The target is a thioredoxin-like fold domain-containing protein from unclassified Chloroflexota, and the binder is a nanobody.

Target sequence: MLDIKVLGTGCAGCLKMEQTVLEALEALGVRDAKVELVTEERMIEYGLLGDRAPGLLINGKLAWAGSVPTKRQVMDWLKQALVATVA

Starting nanobody sequence: QVQLQESGGGLVQAGGSLRLSCAVSGSVSGIIYLDWYRQAPGKQRELVASLSDEGNTNYADSVKGRFTITRDNAKNTVYLQMNSLKPEDTAVYYCHAIKALEDDGFKAAPYWGQGTQVTVSS

Computed backbone of the complex, before any changes:
């Protein structure tokens, strides 16, 4: 099961990151992913000194931060996570 | 529409090898991933190997170094070469494809084969 955290909630890029993640999951046919939105004040919990959301955390690993990636990039990262052993 | 048909499963002794085939037919343009999944009795289906349309491969840690995914574009066939087989590899193996349908918005579709049984005896 994928555990996905979208880091940041209060910016236009943050909303776009969330949308991009949801679209990538749909395109991959993933039905049992956990998606959590993490507010900017909580980003430090994940090692991000985030005056610049958005960020993307997949299974505890930071995949991207500071901009909105393409849907295909997100799909590729999610595929990598699907083959990895989850701790 | 994409049709996937697996073959090559069977009974093999531990330490042996087996090659699975997946014939891909129908409307095959736009396939961006070709994958092998497996499901052991009482377990969730897991991704074993993935091949992208750009040639990138990803393998589950449990099979890395033993399994190889390849594609023959001329035959529209994807293979899973399984070496050094273990009893833990016993499962139904499924071929899987993801096809981008139009623009890359959120329009993509998954397709599944029917599965082929692999049984590895000790």
């Amino acid at each position: 099961m994928l555990d996905i955290k979208v880091l940041g909630t209060g910016c236009a890029g943050c909303l776009k990151m969330e949308q991009t993640v949801l679209e990538a999951l749909e395109a991959l046919g993933v039905r049992d992913a956990k998606v959590e939105l993490v507010t900017e004040e909580r980003m430090i919990e994940y090692g991000l000194l985030g005056d610049r959301a958005p960020g993307l955390l997949i299974n505890g690993k930071l995949a991207w931060a500071g901009s909105v990636p393409t849907k295909r990039q997100v799909m590729d990262w999610l595929k990598q996570a699907l083959v990895a052993t989850v701790a | 529409q994409v049709q996937l048909q697996e073959s090559g499963g069977g009974l093999v002794q531990a330490g042996g090898s087996l090659r699975l085939s997946c014939a891909v037919s129908g409307s095959v343009s736009g396939i961006i991933y070709l994958d092998w999944y497996r499901q052991a009795p009482g377990k969730q289906r897991e991704l074993v190997a993935s091949l992208s349309d750009e040639g990138n491969t990803n393998y589950a840690d449990s099979v890395k170094g033993r399994f190889t995914i390849t594609r023959d574009n001329a035959k529209n066939t994807v293979y899973l070469q399984m070496n050094s087989l273990k009893p833990e590899d016993t499962a139904v193996y499924y071929c899987h494809a993801i096809k981008a349908l139009e623009d890359d918005g959120f329009k993509a579709a998954p397709y599944w084969g029917q599965g082929t049984q692999v049984t590895v005896s000790s």

Every structure and every binding outcome here is computed by a model, not measured in a laboratory.

### Round 1: p.Tyr33Gly

In terms of binding the target, p.Tyr33Gly presumably makes the binder inferior to the best design so far, which at this point is the starting nanobody. Residues are numbered sequentially along each chain, and position 33 lies in CDR1. The replacement takes away the whole aromatic side chain. The model does not settle on a reliable placement for either version, so no contact can be said to be lost. A plausible reason is that glycine offers almost no surface for binding. The starting design is carried forward.

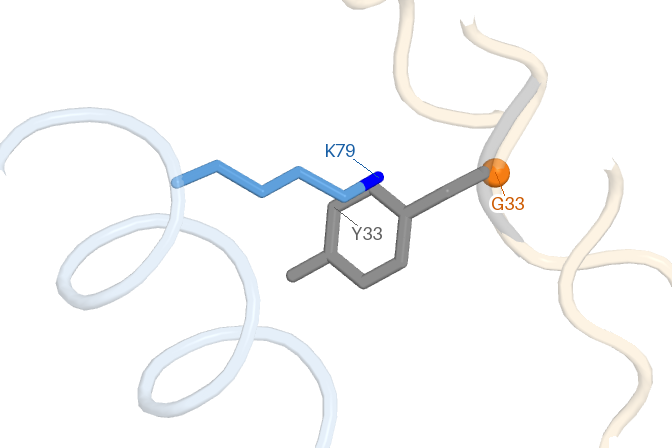
p.Tyr33Gly near the target's Lys79, with the old side chain in gray, the new one in orange and the target in blue; the old binder is laid onto the new pose. Each close-up shows one of several predicted models, with close polar atoms joined by dashes; a bond that most other predictions lack is treated as absent in the text.

### Round 2: p.Tyr33Thr, p.Glu54His and p.His96Asn

The predicted affinity of the p.Tyr33Thr, p.Glu54His and p.His96Asn variant for the target decreases. The three replacements touch all three loops: 33 in CDR1, 54 in CDR2 and 96 in CDR3. Threonine is polar but has no ring, histidine removes an acidic charge, and asparagine swaps a ring for a small amide. Neither version docks in a way the model trusts, so the contacts cannot explain the drop or show which replacement is responsible. The starting design stays in place.

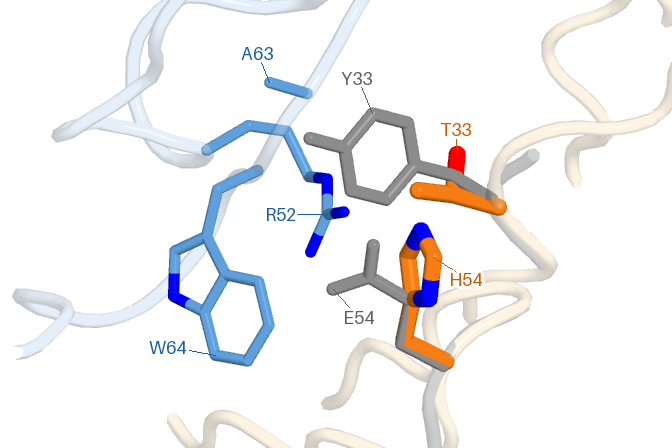
p.Tyr33Thr and p.Glu54His near the target's Arg52, Ala63 and Trp64, with the old binder laid onto the new pose.

### Round 3: p.Tyr33Asp

Computed scoring of p.Tyr33Asp against the target places it below the best design so far. This replacement stands alone, again at CDR1 position 33, and exchanges a large aromatic side chain for a small, negatively charged one. The modelled position of the binder remains uncertain before and after, so the reason has to come from general chemistry: aspartate cannot supply the broad surface of a tyrosine ring. The starting design is still the one to build on.

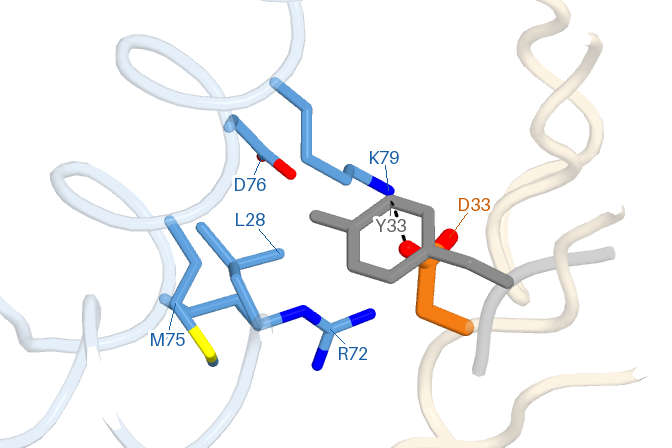
p.Tyr33Asp near the target's Leu28, Arg72, Met75, Asp76 and Lys79.

### Round 4: p.Asp53Tyr, p.Tyr59Val and p.Phe106Lys

Basically, p.Asp53Tyr, p.Tyr59Val and p.Phe106Lys together are predicted to push binding downward. Positions 53 and 59 are in CDR2, and 106 is in CDR3. The set removes one acidic charge, replaces one aromatic residue with a smaller aliphatic one, and puts a positive charge where a phenylalanine was. With no dependable docked arrangement for either version, the loss cannot be traced to a contact or assigned to one position. The set is not kept.

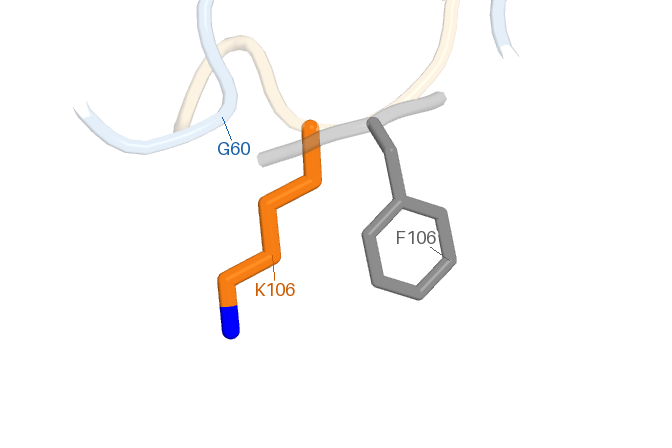
p.Phe106Lys near the target's Gly60, with the old binder laid onto the new pose.

### Round 5: p.Ser52Tyr, p.Asp53Ser and p.Gly105Tyr

In terms of binding the target, p.Ser52Tyr, p.Asp53Ser and p.Gly105Tyr presumably make the binder inferior to the best design so far. Two of the replacements are neighbors in CDR2, and the third is in CDR3. Tyrosine adds bulk at 52 and 105, while serine removes the negative charge at 53. Added aromatic surface often helps an interface, but only where there is room for it. Here the model gives no firm placement, so whether crowding or the lost charge matters stays open. The starting design carries on.

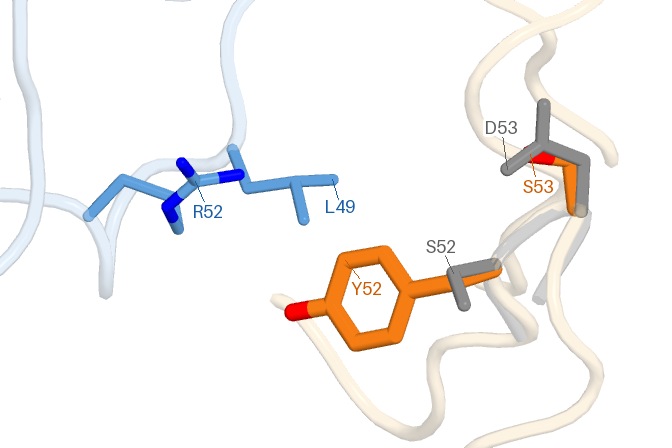
p.Ser52Tyr and p.Asp53Ser near the target's Leu49 and Arg52, with the old binder laid onto the new pose.

### Round 6: p.Asn58Arg, p.Ala100Ser and p.Lys107Leu

The predicted affinity of the p.Asn58Arg, p.Ala100Ser and p.Lys107Leu variant for the target decreases. Position 58 is in CDR2, and 100 and 107 are in CDR3. A positive charge appears at 58 and another disappears at 107, while serine at 100 is a small change in polarity. No interface is modelled with confidence on either side of the comparison. The result counts against the combination, not against any single member, and the starting design remains the reference.

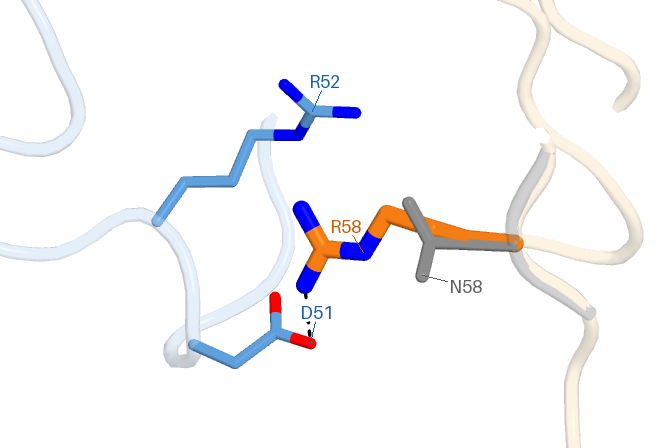
p.Asn58Arg near the target's Asp51 and Arg52, with the old binder laid onto the new pose.

### Round 7: p.Asp53Gly, p.Asn58Pro and p.Phe106Val

Computed scoring of p.Asp53Gly, p.Asn58Pro and p.Phe106Val against the target places the variant below the best design so far. Glycine strips the side chain from CDR2 position 53, proline stiffens the backbone at 58 in the same loop, and valine shrinks the aromatic residue at CDR3 position 106. Any of these could weaken binding, but the binder's modelled location is too uncertain to choose between them. The variant is set aside.

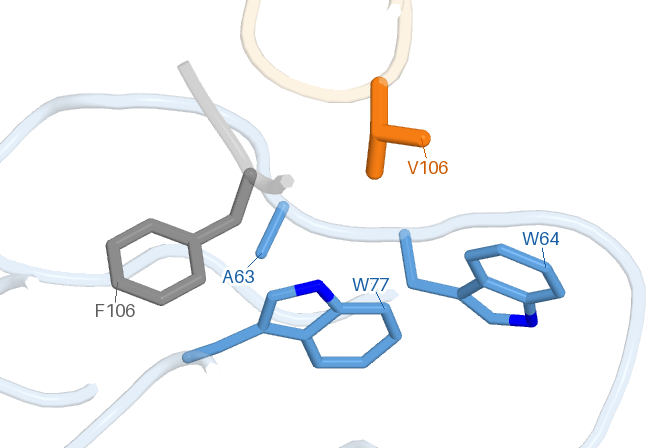
p.Phe106Val near the target's Ala63, Trp64 and Trp77, with the old binder laid onto the new pose.

### Round 8: p.Pro110Met

Basically, p.Pro110Met is predicted to push binding upward. Position 110 is near the end of CDR3. Before the replacement, the model shows no trustworthy contact for proline. Afterward it does commit to an arrangement, in which Met110 packs against the target's Gly29. Methionine is long, flexible and hydrophobic, so it can probably lie against a small residue such as glycine more easily than a rigid proline can. The replacement was tested alone, so the predicted gain belongs to it. It becomes the best design so far.

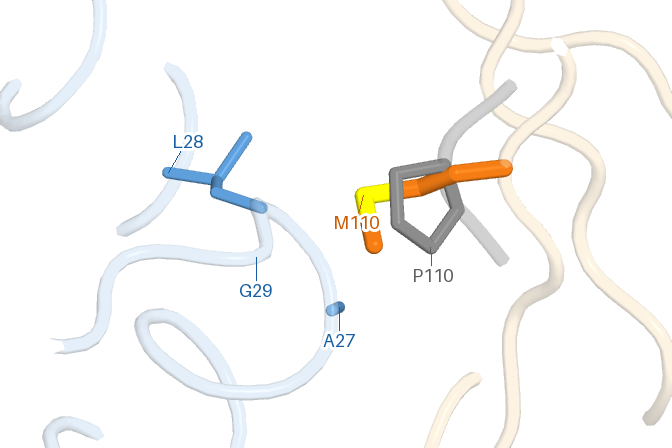
p.Pro110Met near the target's Ala27, Leu28 and Gly29.

### Round 9: p.Tyr33Val, p.Ile98Val and p.Phe106Leu

In terms of binding the target, p.Tyr33Val, p.Ile98Val and p.Phe106Leu presumably make the binder far inferior to the best design so far. In that design, Tyr33 packs on the target's Leu28, Met75 and Lys79 and hydrogen-bonds to Asp76. In CDR3, Ile98 packs on Leu28, while Phe106 packs on Glu23 and its backbone hydrogen-bonds to Lys71. With the replacements, the model no longer finds a convincing interface. All three new side chains are smaller or lack a ring, so lost contact surface is a likely cause, though the share of each is unknown. The Met110 design is retained.

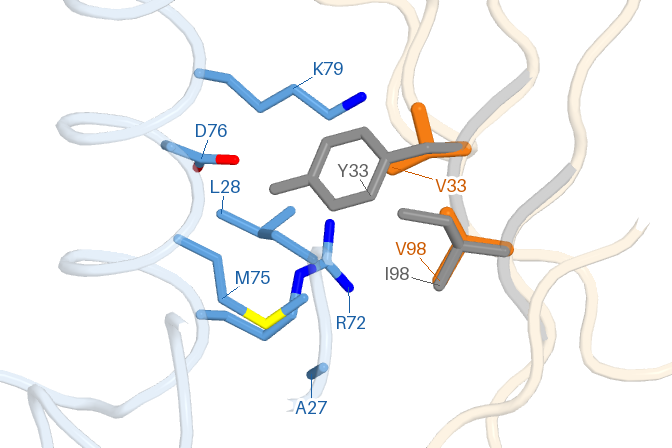
p.Tyr33Val and p.Ile98Val near the target's Ala27, Leu28, Arg72, Met75, Asp76 and Lys79, with the variant laid onto the earlier design's pose.

### Round 10: p.Tyr33Ser

The predicted affinity of the p.Tyr33Ser variant for the target decreases sharply. Here position 33 changes alone, so the large loss can be attributed to it. Tyr33 covers Leu28, Met75 and Lys79 and hydrogen-bonds to Asp76; with serine, the confident arrangement is gone. Serine still has a hydroxyl group but no ring, which suggests that a small polar side chain cannot stand in for tyrosine here. The Met110 design still leads.

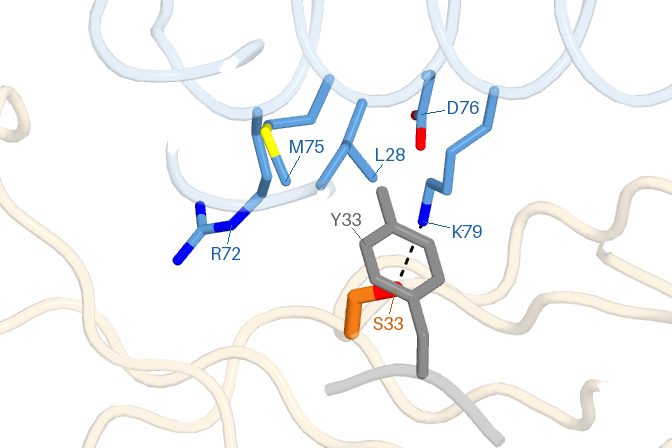
p.Tyr33Ser near the target's Leu28, Arg72, Met75, Asp76 and Lys79.

### Round 11: p.Ile98Leu, p.Lys99Arg and p.Glu102Asp

Computed scoring of p.Ile98Leu, p.Lys99Arg and p.Glu102Asp against the target places the variant below the best design so far. All three CDR3 replacements are conservative: one aliphatic residue for another, one positive charge for another, one acid for another. Before the change, Ile98 packs on the target's Leu28, while Lys99 and Glu102 have no lasting contact. Afterward the docked arrangement becomes unreliable. The different shape of leucine may matter against Leu28, but the joint test cannot confirm it. None of the three is adopted.

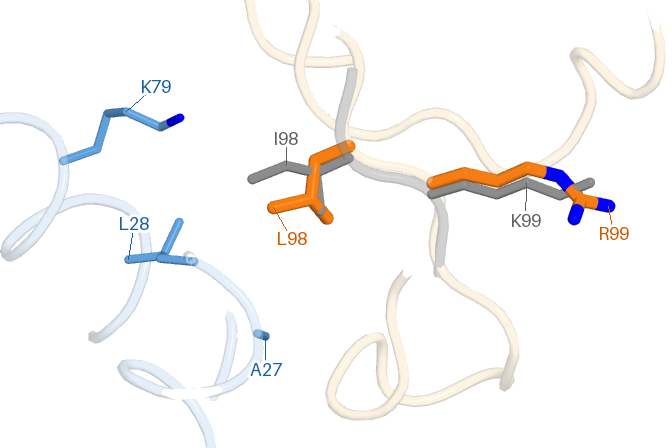
p.Ile98Leu and p.Lys99Arg near the target's Ala27, Leu28 and Lys79.

### Round 12: p.Ile32Phe, p.Tyr33Arg and p.Asn58Phe

Basically, p.Ile32Phe, p.Tyr33Arg and p.Asn58Phe together are predicted to push binding strongly downward. In the best design so far, Ile32 packs on the target's Arg72 and Met75, Tyr33 makes its contacts with Leu28, Met75, Lys79 and Asp76, and Asn58 in CDR2 packs on Gln80 and Val83. None of these survives in a confident model of the variant. Arginine at 33 would bring a positive charge toward Lys79, a plausible source of repulsion, but the two added phenylalanines may contribute as well. The Met110 design is kept.

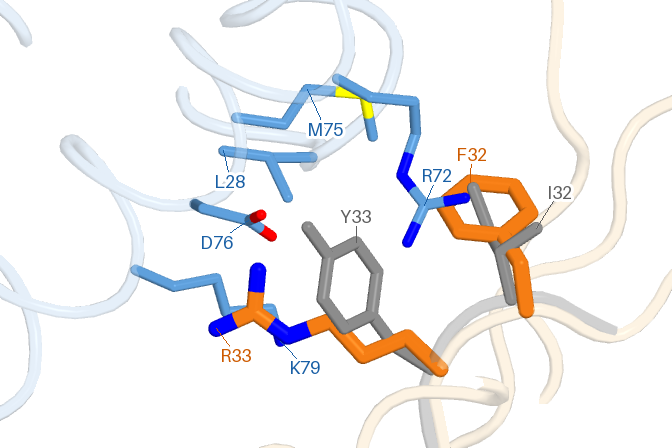
p.Tyr33Arg and p.Ile32Phe near the target's Leu28, Arg72, Met75, Asp76 and Lys79, with the variant laid onto the earlier design's pose.

### Round 13: p.Ser50Trp

In terms of binding the target, p.Ser50Trp presumably makes the binder superior to the best design so far. Ser50, in CDR2, has only a slight contact with the target's Lys79. Trp50 packs on Asp76, Lys79, Gln80 and Val83, and its side chain hydrogen-bonds to the backbone of Lys79. Nearby, the binder's Leu47 now packs on Leu82 and Asn56 hydrogen-bonds to Asp76, while Asn58 gives up its contact with Gln80. The large aromatic surface of tryptophan likely accounts for much of the change. Trp50 joins Met110 in the best design so far.

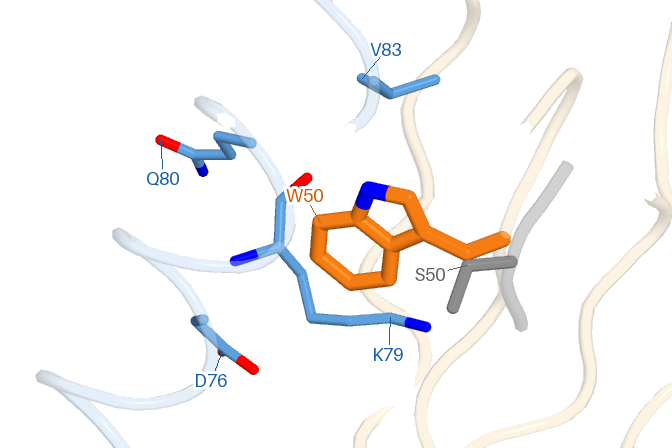
p.Ser50Trp near the target's Asp76, Lys79, Gln80 and Val83.

### Round 14: p.Gly105Asp

The predicted affinity of the p.Gly105Asp variant for the target is maintained. Gly105, in CDR3, makes no lasting contact, and Asp105 comes only lightly against the target's Lys71. Opposite charges could attract here, but so slight a contact fits a result that hardly moves. The replacement is not carried forward, and position 105 remains glycine.

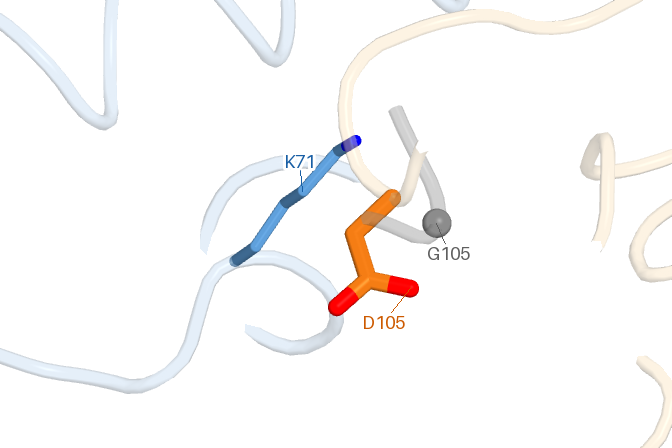
p.Gly105Asp near the target's Lys71.

### Round 15: p.Ser52Asn, p.Glu54Arg and p.Asn58Ser

Computed scoring of p.Ser52Asn, p.Glu54Arg and p.Asn58Ser against the target places the variant above the best design so far. All three positions are in CDR2. Ser52 only grazes Arg72, whereas Asn52 hydrogen-bonds to Asp76. Glu54 sits near Asp76, acid beside acid; Arg54 removes that clash but lies near the target's Arg72, another pairing of like charges. Position 58 goes from packing on Val83 to light contact with Gln80 and Val83, and Asn56 loses its hydrogen bond to Asp76. Better polar matching around Asp76 may explain the gain, but the three are not separated. All three are carried forward.

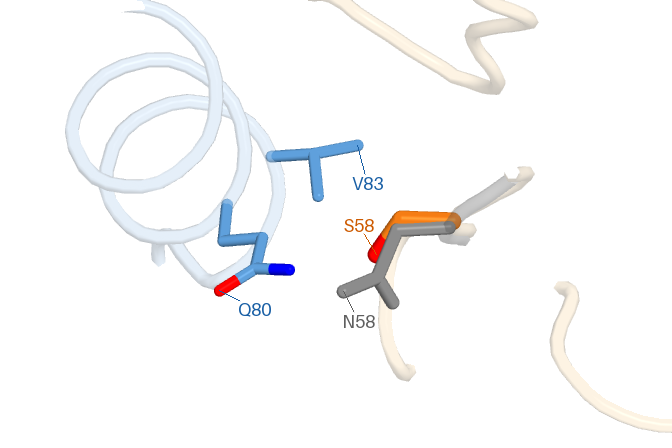
p.Asn58Ser near the target's Gln80 and Val83.

### Round 16: p.Tyr33Phe, p.Asn52Ser and p.Ile98Leu

Basically, p.Tyr33Phe, p.Asn52Ser and p.Ile98Leu together are predicted to push binding strongly downward. Tyr33 hydrogen-bonds to both the side chain and the backbone of the target's Asp76, besides packing on Leu28, Met75 and Lys79. Asn52 also hydrogen-bonds to Asp76, and Ile98 packs on Leu28. Phenylalanine keeps the ring but lacks the hydroxyl, and serine is shorter than asparagine, so weaker polar contact with Asp76 is a reasonable suspicion. The variant has no dependable modelled interface, and the three effects cannot be told apart. The best design so far is unchanged.

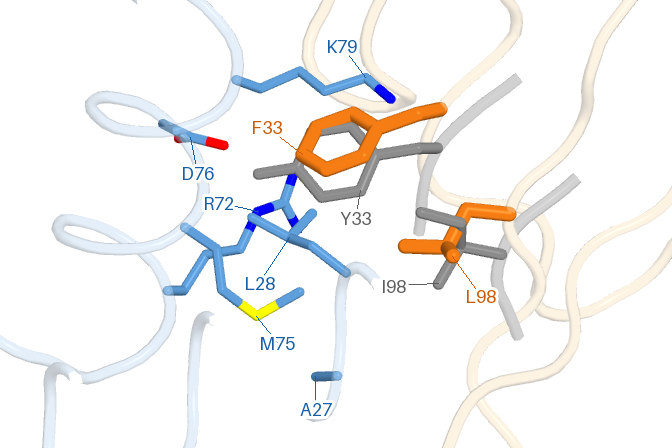
p.Tyr33Phe and p.Ile98Leu near the target's Ala27, Leu28, Arg72, Met75, Asp76 and Lys79.

### Round 17: p.Ala108Phe

In terms of binding the target, p.Ala108Phe presumably makes the binder on par with the best design so far. Ala108, in CDR3, packs on the target's Ala27. Phe108 reaches further, packing on Ala27, Lys71 and Met75, and Met110 gains contact with Leu28. At the same time, the binder's Phe106 loses its packing on Glu23. That loss may offset the larger hydrophobic surface. Alanine stays at 108 in the design carried forward.

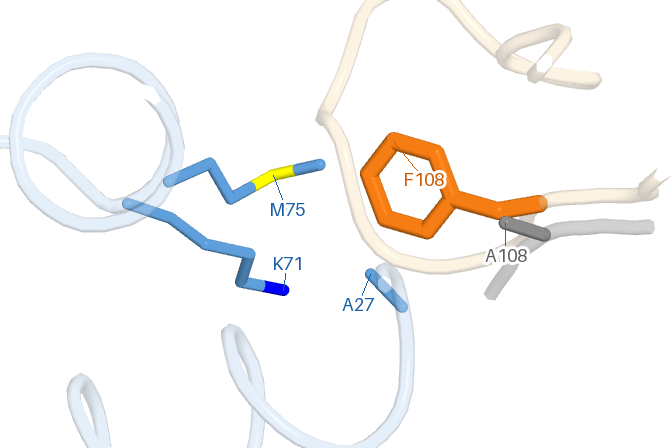
p.Ala108Phe near the target's Ala27, Lys71 and Met75.

### Round 18: p.Ser58Trp

The predicted affinity of the p.Ser58Trp variant for the target decreases sharply. Ser58, in CDR2, makes only light contact with the target's Gln80 and Val83. With tryptophan there, the model loses its confident arrangement. This single replacement suggests that the space at 58 is tight and that a large ring system does not fit, even though tryptophan is predicted to help at position 50 in the same loop. Ser58 stays.

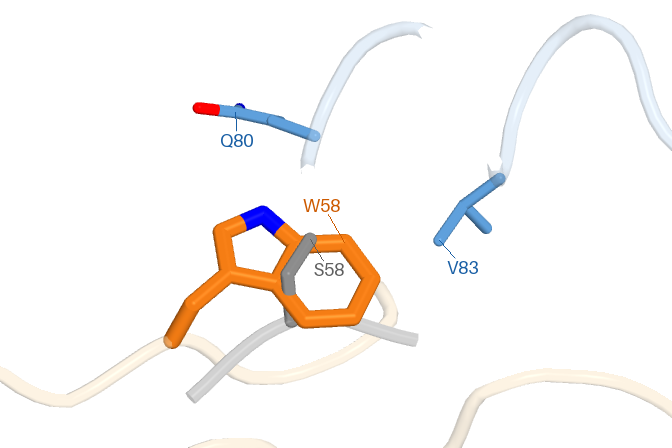
p.Ser58Trp near the target's Gln80 and Val83.

### Round 19: p.Glu102Asp, p.Gly105Asp and p.Ala108Phe

Computed scoring of p.Glu102Asp, p.Gly105Asp and p.Ala108Phe against the target places the variant above the best design so far. All three are in CDR3. Gly105 only brushes Ala27 and Met75; Asp105 packs on the target's Arg72 and forms a salt bridge with it, and its backbone hydrogen-bonds to Lys71. Phe108 extends the contact of Ala108 with Ala27 to Lys71 and Met75. Position 102 has no lasting contact before or after, and Phe106 loses its packing on Glu23 and Lys71. The new charge pairing and hydrophobic surface may work together, but the joint test leaves their shares unsettled. All three are carried forward.

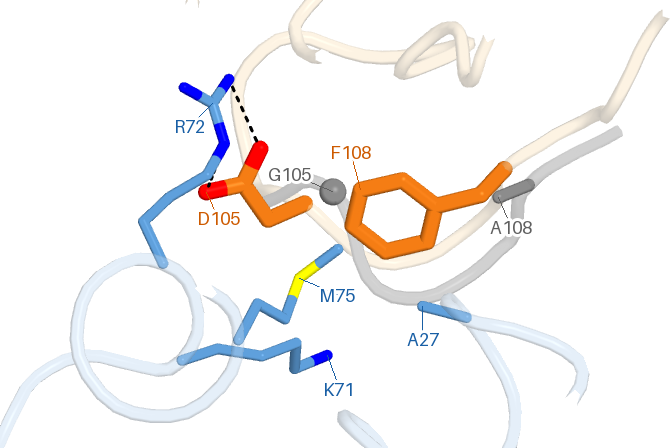
p.Ala108Phe and p.Gly105Asp near the target's Ala27, Lys71, Arg72 and Met75.

### The resulting design

The variant from round 19 is the overall best. It is predicted to bind far better than the starting nanobody, through an interface modelled with confidence.

Final nanobody sequence: QVQLQESGGGLVQAGGSLRLSCAVSGSVSGIIYLDWYRQAPGKQRELVAWLNDRGNTSYADSVKGRFTITRDNAKNTVYLQMNSLKPEDTAVYYCHAIKALDDDDFKFAMYWGQGTQVTVSS

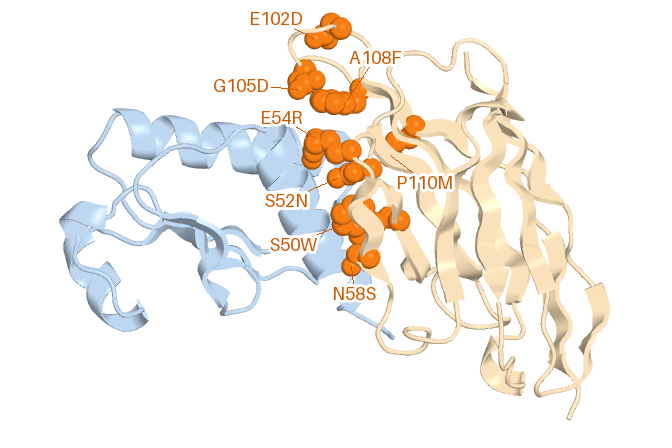
The whole final complex, with the target in pale blue, the binder in pale orange and the side chains that differ from the start shown as orange spheres.

### What this target wants from a binder

The predictions favor a binder that combines hydrophobic surface with well-placed polar and charged groups. Tyrosine at 33 is the clearest requirement: it packs on Leu28, Met75 and Lys79 and hydrogen-bonds to Asp76. Glycine, aspartate and serine each lose on their own, and threonine, valine, arginine and phenylalanine all appear in losing combinations.

Tryptophan at 50 and methionine at 110 are each supported by a single replacement, the first covering Lys79, Gln80 and Val83, the second resting on Gly29. Isoleucine at 98 packs on Leu28, and combinations that put valine or leucine there do worse. Phenylalanine at 108 adds contact with Ala27, Lys71 and Met75, but alone it brings no predicted gain.

Charge should complement the target. In the final model, Asp35 pairs with Lys79, while Asp53 and Asp105 pair with Arg72. Combinations that replace Asp53 lose, and Asp105 alone, tested in an earlier design, changes little. Near Asp76, the predictions favor asparagine at 52 and arginine at 54 over the original serine and glutamate, though these were tested only together with serine at 58. Arg54 pairs with Asp76 but also sits near Arg72, so it carries a possible cost.

What to avoid is a small or ringless side chain at 33, and bulk at 58, where tryptophan alone is predicted to be very damaging and serine is part of the best design.